# Fitting a nanobody to the helices of soluble cytochrome b562

On soluble cytochrome b562, this site mixes acidic, basic and nonpolar side chains along a largely helical surface. A binder must cover the nonpolar patches while finding partners for the polar groups it removes from water. Nothing here is measured: the structures and all effects on binding are computed predictions.

Target sequence: MKRLSSALLPLLAVLLTAPATARDLSEDMDMIAANYSAVLHADNPDTLKQALADMHAAAKDAREATPPKLRGQAPDSPQMQDYRRGIDTLLGQIEQAQTRVDHGDVQGAKQIAGHFKQTRDENHAKFR

Starting nanobody: QVQLQESGGGLVQAGGSLRLSCAASGSTISRYVTGWYRQAPGKEREFVAAITRRGGTKYADSVKGRFTISRDNAKNTVYLQMNSLKPEDTAVYYCAVFSWDSPDYDYWGQGTQVTVSS

Predicted starting complex, target first:
């Protein structure tokens, strides 16, 4: 019985490899921007928690993307590692703000959010 | 460089609907992330909804399922369709755009009043 031959699986994988869905870094960055705006304009802990969680999710998604300037680099290249370090800095700051709002400190969380823009600006070329 | 003009506000009974428009001039609105914000008397401005350059959307939890943000590129306009309006939706509504290339720039409209009566 040769009906489960490997020829069916490899051929289907090849024929069904639609172009690998490149992670859409532009969309991730737009979602980071939208959620950053929501963080700045949150007026209560629940709204702020939601905005920070959404921003965190978008930044995690961006971490796994490849910036256009780095296409062709190995996934573990020094440039890709540097890109991920920049995102990890932002993620760390978001997590610090999440800790503040979890303790009811909306103003402390917003103060930390004031640094998000500087972190993004310092890593701007890497995000694009 | 881009100027925004909101319109479509007014007085409406609870349960009613309104559509706000954010018409852009001086630049193409689809080059920006566009957001809607609102400010009720005595409160800080709060986020309502946003649309990305590719049409992805985000909503505040308080408006999910009732409000829909959309964009018409031919009219260079972003809309906020507001259904099932409640008195707590009463606010001045602002649109704003963000340039990803210039994250320090926000462009804001003048605002349009929405009043929802019981």
């Amino acid at each position: 019985m040769k009906r489960l031959s490997s020829a069916l699986l490899p051929l289907l994988a090849v024929l069904l490899t639609a172009p690998a869905t490149a992670r859409d870094l532009s969309e991730d960055m737009d979602m980071i921007a939208a959620n950053y705006s929501a963080v700045l304009h949150a007026d209560n802990p629940d709204t702020l928690k939601q905005a920070l969680a959404d921003m965190h999710a978008a930044a995690k998604d961006a971490r796994e993307a490849t910036p256009p300037k780095l296409r062709g680099q190995a996934p573990d290249s020094p440039q890709m590692q540097d890109y991920r370090r920049g995102i990890d800095t932002l993620l760390g700051q978001i997590e610090q703000a999440q800790t503040r709002v979890d303790h009811g400190d909306v103003q402390g969380a917003k103060q930390i959010a004031g640094h998000f823009k500087q972190t993004r600006d310092e890593n701007h070329a890497k995000f694009r | 460089q881009v100027q925004l003009q909101e319109s479509g506000g007014g007085l409406v009974q609870a349960g009613g609907s309104l559509r706000l428009s954010c018409a852009a001039s001086g630049s193409t609105i689809s080059r920006y992330v566009t957001g809607w914000y609102r400010q009720a008397p005595g409160k800080e401005r709060e986020f309502v909804a946003a649309i990305t350059r590719r049409g992805g959307t985000k909503y505040a939890d308080s408006v999910k399922g009732r409000f829909t943000i959309s964009r018409d590129n031919a009219k260079n306009t972003v809309y906020l369709q507001m259904n099932s309006l409640k008195p707590e939706d009463t606010a001045v509504y602002y649109c704003a755009v963000f340039s990803w290339d210039s994250p320090d720039y926000d462009y804001w409209g003048q605002g349009t009043q929405v009043t929802v009566s019981s």

Residues are numbered sequentially along each chain, without antibody numbering conventions. Every change is made in the binder and judged against the parent, the best design so far.

## Round 1: Thr52Gln

Thr52Gln is predicted to diminish binding sharply. In the parent, this CDR2 threonine hydrogen-bonds to target Glu27 and rests against Glu27, Asp30 and Met31. Glutamine yields no reliable model of the complex, perhaps because it is too long for the space.

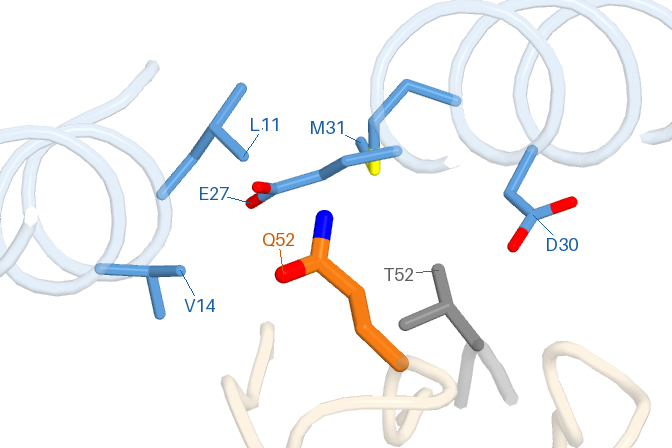
Thr52Gln near target Glu27, Asp30 and Met31, with the old side chain gray, the new one orange and target residues blue. Throughout, dashed lines are the polar contacts of just the one model drawn; the text follows the consensus of the predictions, so the two can differ.

## Round 2: Arg53Ile and Trp100Ala

With Arg53Ile and Trp100Ala, predicted binding is greatly reduced. Arg53 in CDR2 salt-bridges target Asp30 and hydrogen-bonds to Ser26, while Trp100 in CDR3 covers target Met29, Ala33 and Arg120. A charge and a broad ring disappear together, and the variant finds no convincing placement.

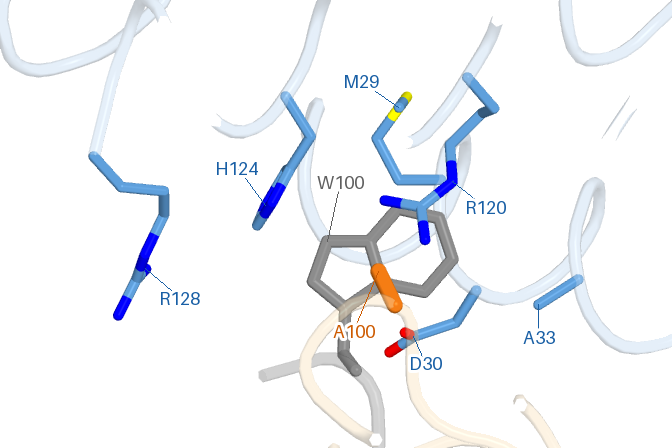
Trp100Ala beside target Met29, Ala33 and Arg120.

## Round 3: Thr52Leu and Lys58Ser

Thr52Leu with Lys58Ser is expected to hurt. Leucine still touches target Asp30 and Met31 but cannot hydrogen-bond to Glu27. Serine, also in CDR2, gives up the lysine's hydrogen bond to target Asn35 and salt bridge to target Asp54. Either loss could be responsible.

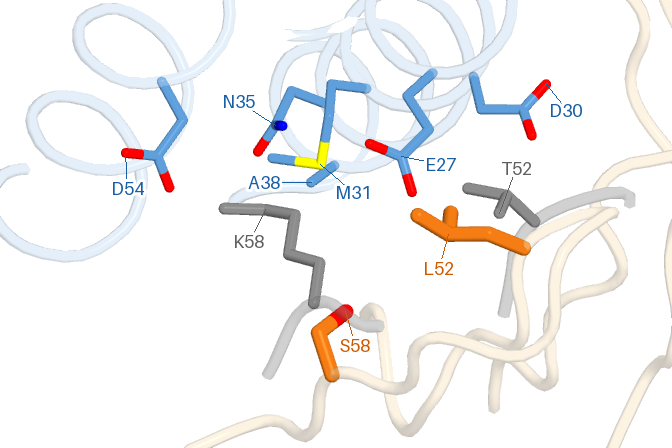
Thr52Leu and Lys58Ser with target Glu27, Met31, Asn35 and Asp54.

## Round 4: Ser102Thr

Ser102Thr improves predicted binding. The CDR3 serine has no lasting contact, whereas threonine makes a backbone hydrogen bond with target Arg120. Binder Pro103 also settles against target His124, and framework Phe47 gains a main-chain hydrogen bond with target His41. The branched side chain may steady the loop. This variant becomes the parent.

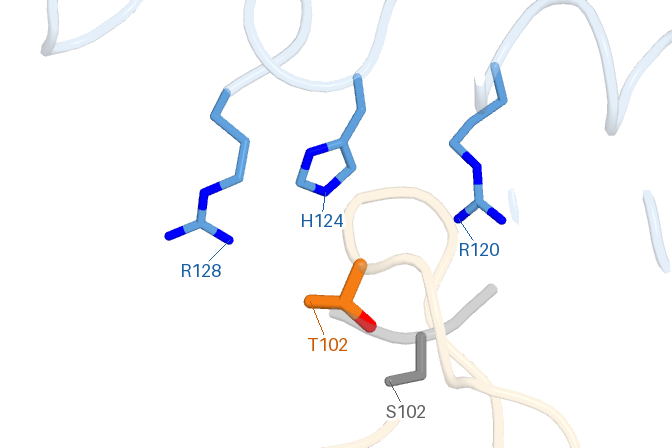
Ser102Thr near target Arg120, His124 and Arg128.

## Round 5: Phe98Tyr and Tyr105Asn

Phe98Tyr and Tyr105Asn, both in CDR3, leave predicted binding essentially unchanged. Tyr98 keeps the phenylalanine's contact with target Ser37 but loses Ala33 and Ala34, and Asn105 only grazes target Lys117, where tyrosine lay against it. These losses appear tolerable, but the parent stays.

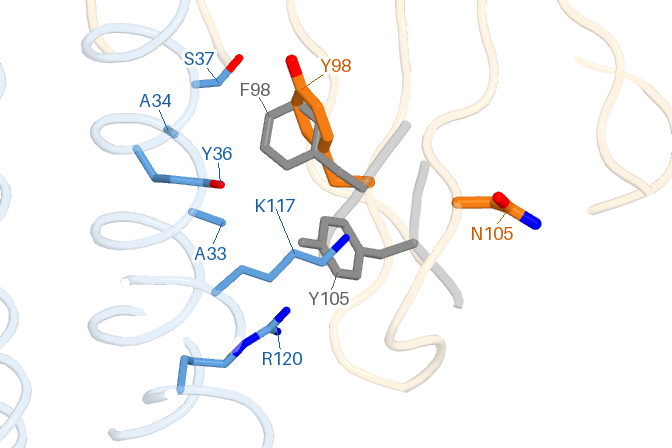
Phe98Tyr and Tyr105Asn with target Ala33, Ala34, Ser37 and Lys117.

## Round 6: Ser99Arg and Pro103Thr

The predicted effect of Ser99Arg with Pro103Thr is positive. In CDR3, Arg99 makes a backbone hydrogen bond with target Arg120, which serine only brushes, and Thr103 adds target Asp121 to the proline's contact with His124. Binder residues 100 and 101 lose backbone hydrogen bonds, suggesting that the loop resettles. Both changes are carried forward, their separate contributions unknown.

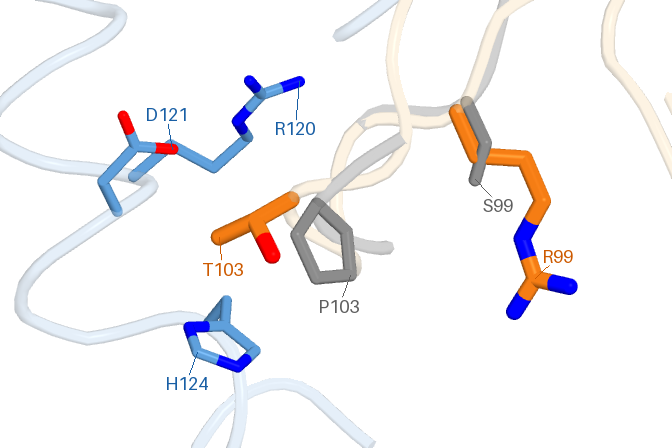
Ser99Arg and Pro103Thr beside target Arg120, Asp121 and His124.

## Round 7: Trp100Met

Trp100Met reduces predicted binding. The parent's indole now reaches target Met29, Ile32, Ala33, Tyr36, Met55, Leu90, Phe116, Arg120 and Phe127, a mostly hydrophobic pocket. Methionine meets only Met29, Asp30 and Ala33. Nonpolar character alone seems insufficient to replace the ring.

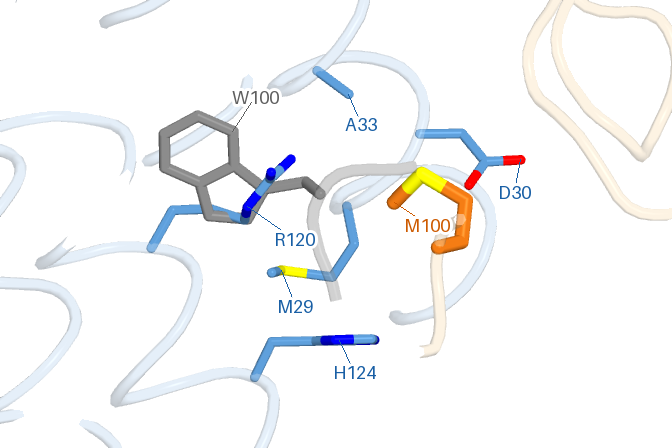
Trp100Met near target Met29, Ala33 and Arg120, with the old binder overlaid on the new pose.

## Round 8: Lys58Leu and Thr103Pro

Lys58Leu with Thr103Pro makes no appreciable difference to predicted binding. Leucine trades the lysine's polar bonds for packing against target Ala34 and Asn35, while proline keeps target His124 and releases Asp121. The lysine's salt bridge looks dispensable, although opposing effects could cancel. Neither change is kept.

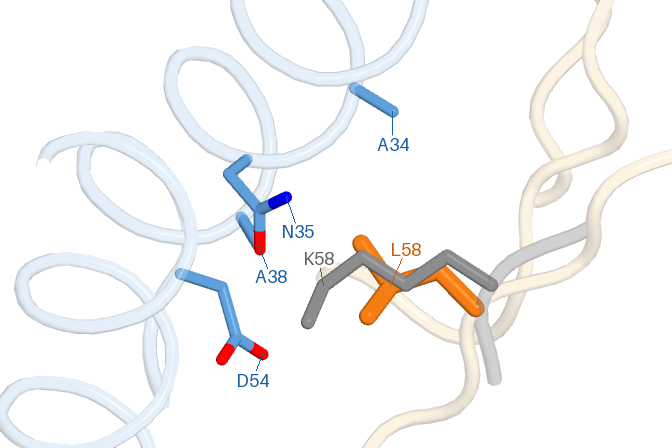
Lys58Leu with target Ala34, Asn35 and Asp54.

## Round 9: Thr52Lys and Asp101Ala

Thr52Lys and Asp101Ala are expected to hurt badly. Despite its complementary charge, lysine touches target Glu27 without the threonine's hydrogen bond. Alanine in CDR3 loses the aspartate's contact with target Met29 and backbone hydrogen bond with Arg128. The whole binder shifts, parting framework Tyr37 from target Ser37 and His41.

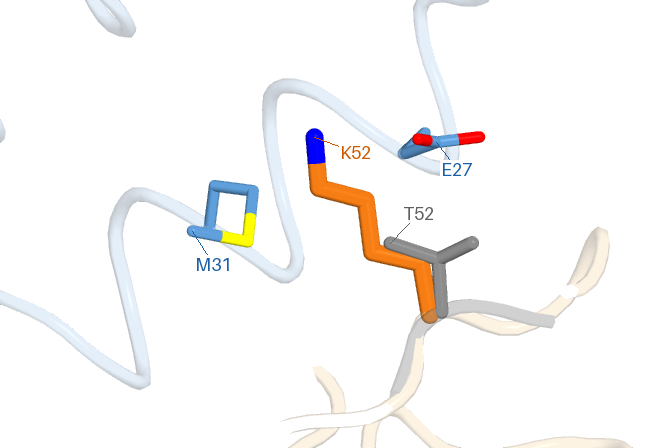
Thr52Lys near target Glu27 and Met31, with the old binder superimposed on the new pose.

## Round 10: Gly56Thr and Lys58Ile

Together, Gly56Thr and Lys58Ile are predicted to boost binding. Where the CDR2 glycine scarcely reaches target Glu27, threonine hydrogen-bonds to it and touches Met31. Isoleucine replaces the lysine's polar bonds with packing against target Met31, Ala34 and Asn35. The gain plausibly comes from covering the methionine while giving the glutamate another partner. Both changes enter the parent.

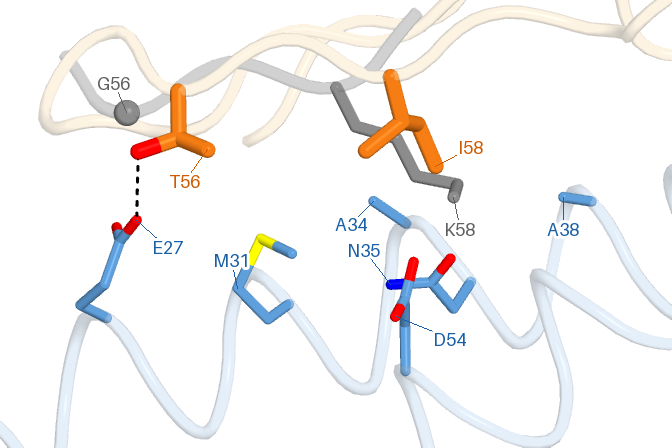
Gly56Thr and Lys58Ile with target Glu27, Met31, Ala34 and Asn35.

## Round 11: Thr52Arg and Arg54Trp

Thr52Arg with Arg54Trp has a strongly negative predicted effect. The pair removes the threonine's hydroxyl beside target Glu27 and the CDR2 arginine that salt-bridges target Asp24. No dependable complex emerges, so crowding by the bulkier residues remains a conjecture.

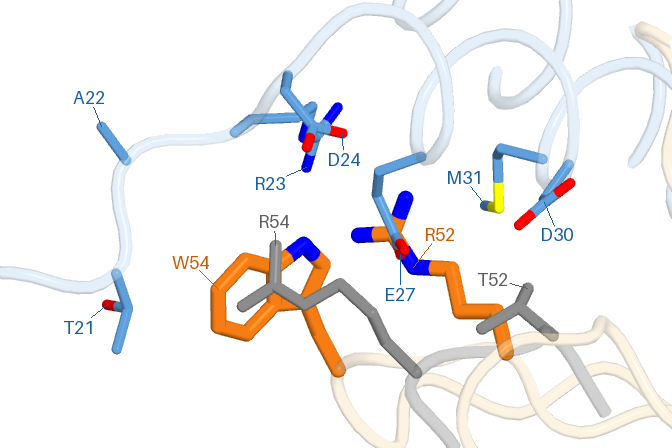
Thr52Arg and Arg54Trp near target Asp24, Glu27, Asp30 and Met31.

## Round 12: Trp100Gln and Asp106Trp

After Trp100Gln and Asp106Trp, predicted binding is about the same. Glutamine abandons most of the hydrophobic pocket but hydrogen-bonds to target Arg120 and the backbone of Met29. Trp106 in CDR3 reaches target Ser37, where aspartate has no steady partner. These gains may offset the lost indole, but the parent is retained.

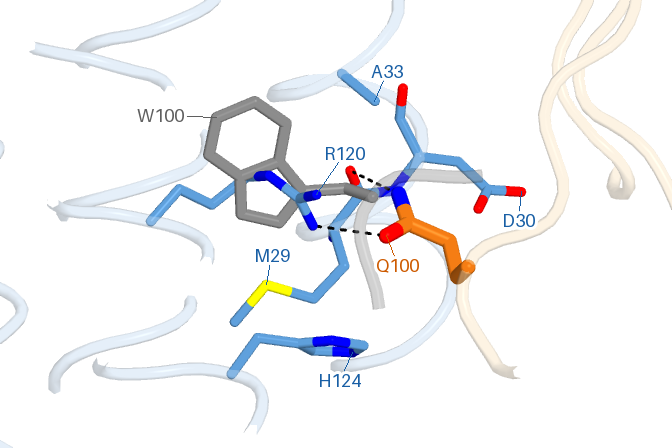
Trp100Gln beside target Met29 and Arg120, with the old binder laid over the new pose.

## Round 13: Val33Trp and Phe98Leu

Val33Trp with Phe98Leu is predicted to diminish binding. The CDR1 tryptophan adds target Ala33 to the valine's contacts with Asp30 and Ala34, but Leu98 only skims the surface that phenylalanine covers. Binder Ile58 also lifts off target Ala34 and Asn35, so one added contact comes with looser packing nearby.

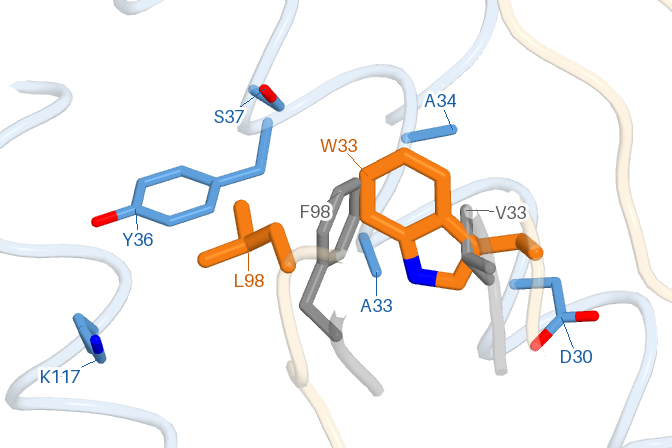
Val33Trp and Phe98Leu with target Asp30, Ala33, Ala34 and Ser37.

## Round 14: Ile58Leu and Phe98Tyr

Ile58Leu and Phe98Tyr have a roughly neutral predicted effect. Leucine keeps target Ala34 but loses Met31 and Asn35, while tyrosine keeps target Ala33 and Ser37 but loses Ala34. Both positions seem to accept close chemical relatives. The parent stands.

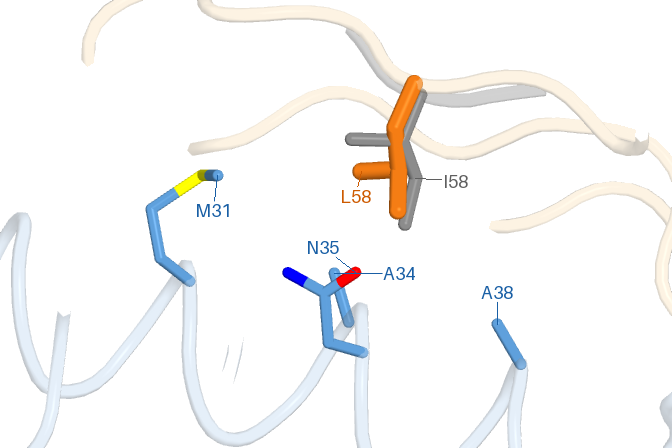
Ile58Leu near target Met31, Ala34 and Asn35.

## Round 15: Thr52Tyr

Predicted binding is much reduced by Thr52Tyr. The ring lies against target Asp30, Met31 and Ala34, but the hydrogen bond to Glu27 is gone and binder Thr56 loses touch with target Met31. As with glutamine, a polar group on a larger side chain apparently cannot stand in for threonine.

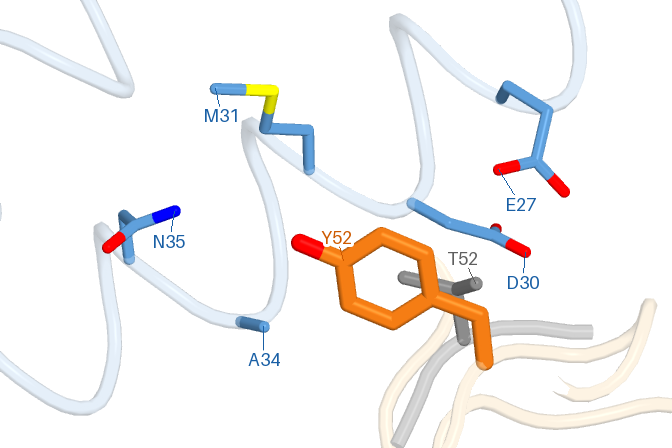
Thr52Tyr with target Glu27, Asp30, Met31 and Ala34.

## Round 16: Arg53Thr and Thr102Trp

The combination of Arg53Thr and Thr102Trp is expected to hurt. Thr53 still hydrogen-bonds to target Asp30 but lacks the arginine's salt bridge and its bond to the Ser26 backbone. Trp102 engages target His124 and Arg128 instead of Arg120. The cost could arise in either loop.

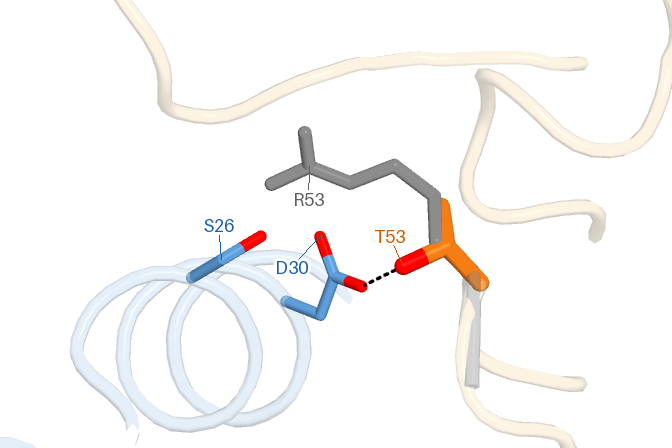
Arg53Thr beside target Ser26 and Asp30.

## Round 17: Val33Arg and Phe98Trp

Val33Arg with Phe98Trp is predicted to diminish binding severely. The parent's valine and phenylalanine both lie against target Ala34, where the helix offers only a methyl group. Larger residues may obstruct this close approach, but the modelled complex is too uncertain to show it.

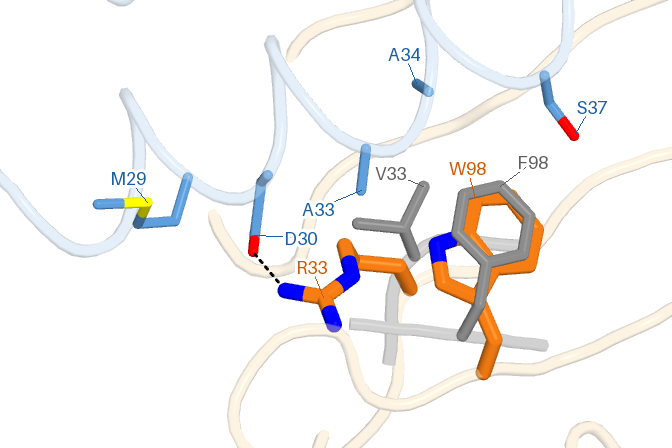
Val33Arg and Phe98Trp near target Asp30, Ala33, Ala34 and Ser37.

## Round 18: Thr52Ile and Asp101Thr

For Thr52Ile with Asp101Thr, the predicted effect is negative. Isoleucine preserves the packing against target Glu27, Asp30 and Met31 but has no hydroxyl to offer Glu27. Thr101 keeps target Met29 and adds a backbone hydrogen bond with His124. The missing hydroxyl is a plausible cause, though binder Arg99 and Trp100 also lose contacts.

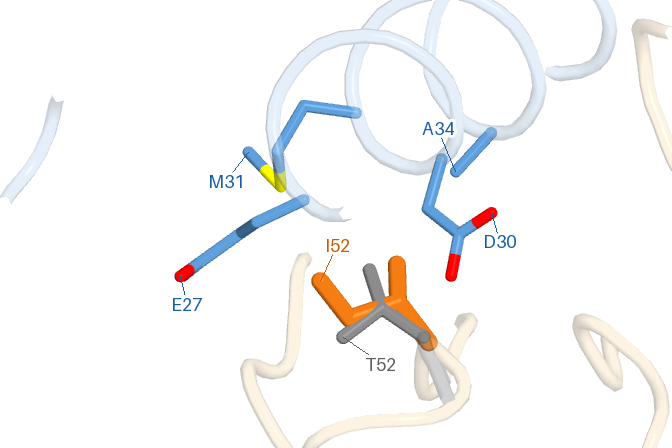
Thr52Ile with target Glu27, Asp30 and Met31.

## The resulting design

The best design is the parent formed in round 10, carrying Gly56Thr, Lys58Ile, Ser99Arg, Ser102Thr and Pro103Thr. Its predicted binding is greatly improved over the start, and its interface is modelled with confidence.

Final nanobody: QVQLQESGGGLVQAGGSLRLSCAASGSTISRYVTGWYRQAPGKEREFVAAITRRGTTIYADSVKGRFTISRDNAKNTVYLQMNSLKPEDTAVYYCAVFRWDTTDYDYWGQGTQVTVSS

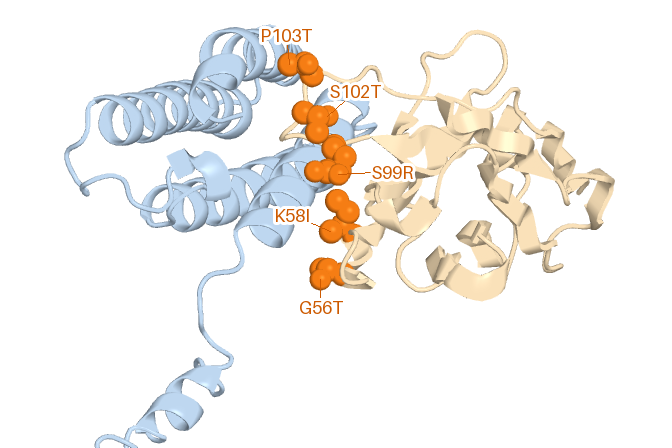
The final complex, with the target pale blue, the binder pale orange and side chains that differ from the start as orange spheres.

## What this target wants from a binder

Along the target's acidic stretch, the predictions favor compact hydrogen-bond donors and cationic partners in CDR2: Thr52 and Thr56 at target Glu27, Arg53 at target Asp30, and Arg54 at target Asp24. Support is strongest for Thr52, since every variant replacing it fares worse. The arginines are only ever changed alongside other residues.

Over target Met31, Ala33 and Ala34, the predictions favor close nonpolar packing from binder Val33, isoleucine or leucine at 58, and phenylalanine or tyrosine at 98. Framework Tyr37 and Phe47 extend the interface to target His41.

In CDR3, tryptophan at 100 suits the hydrophobic pocket better than methionine, although glutamine paired with Trp106 holds level. Threonine at 102 helps on its own, and Arg99 with Thr103 helps as a pair, all near target Arg120 and His124.

The predictions argue against larger side chains at binder position 52 and, less firmly, against bulk at 33 or loss of the CDR2 arginines. A complementary charge or an extra contact is unlikely to help if it displaces its neighbors.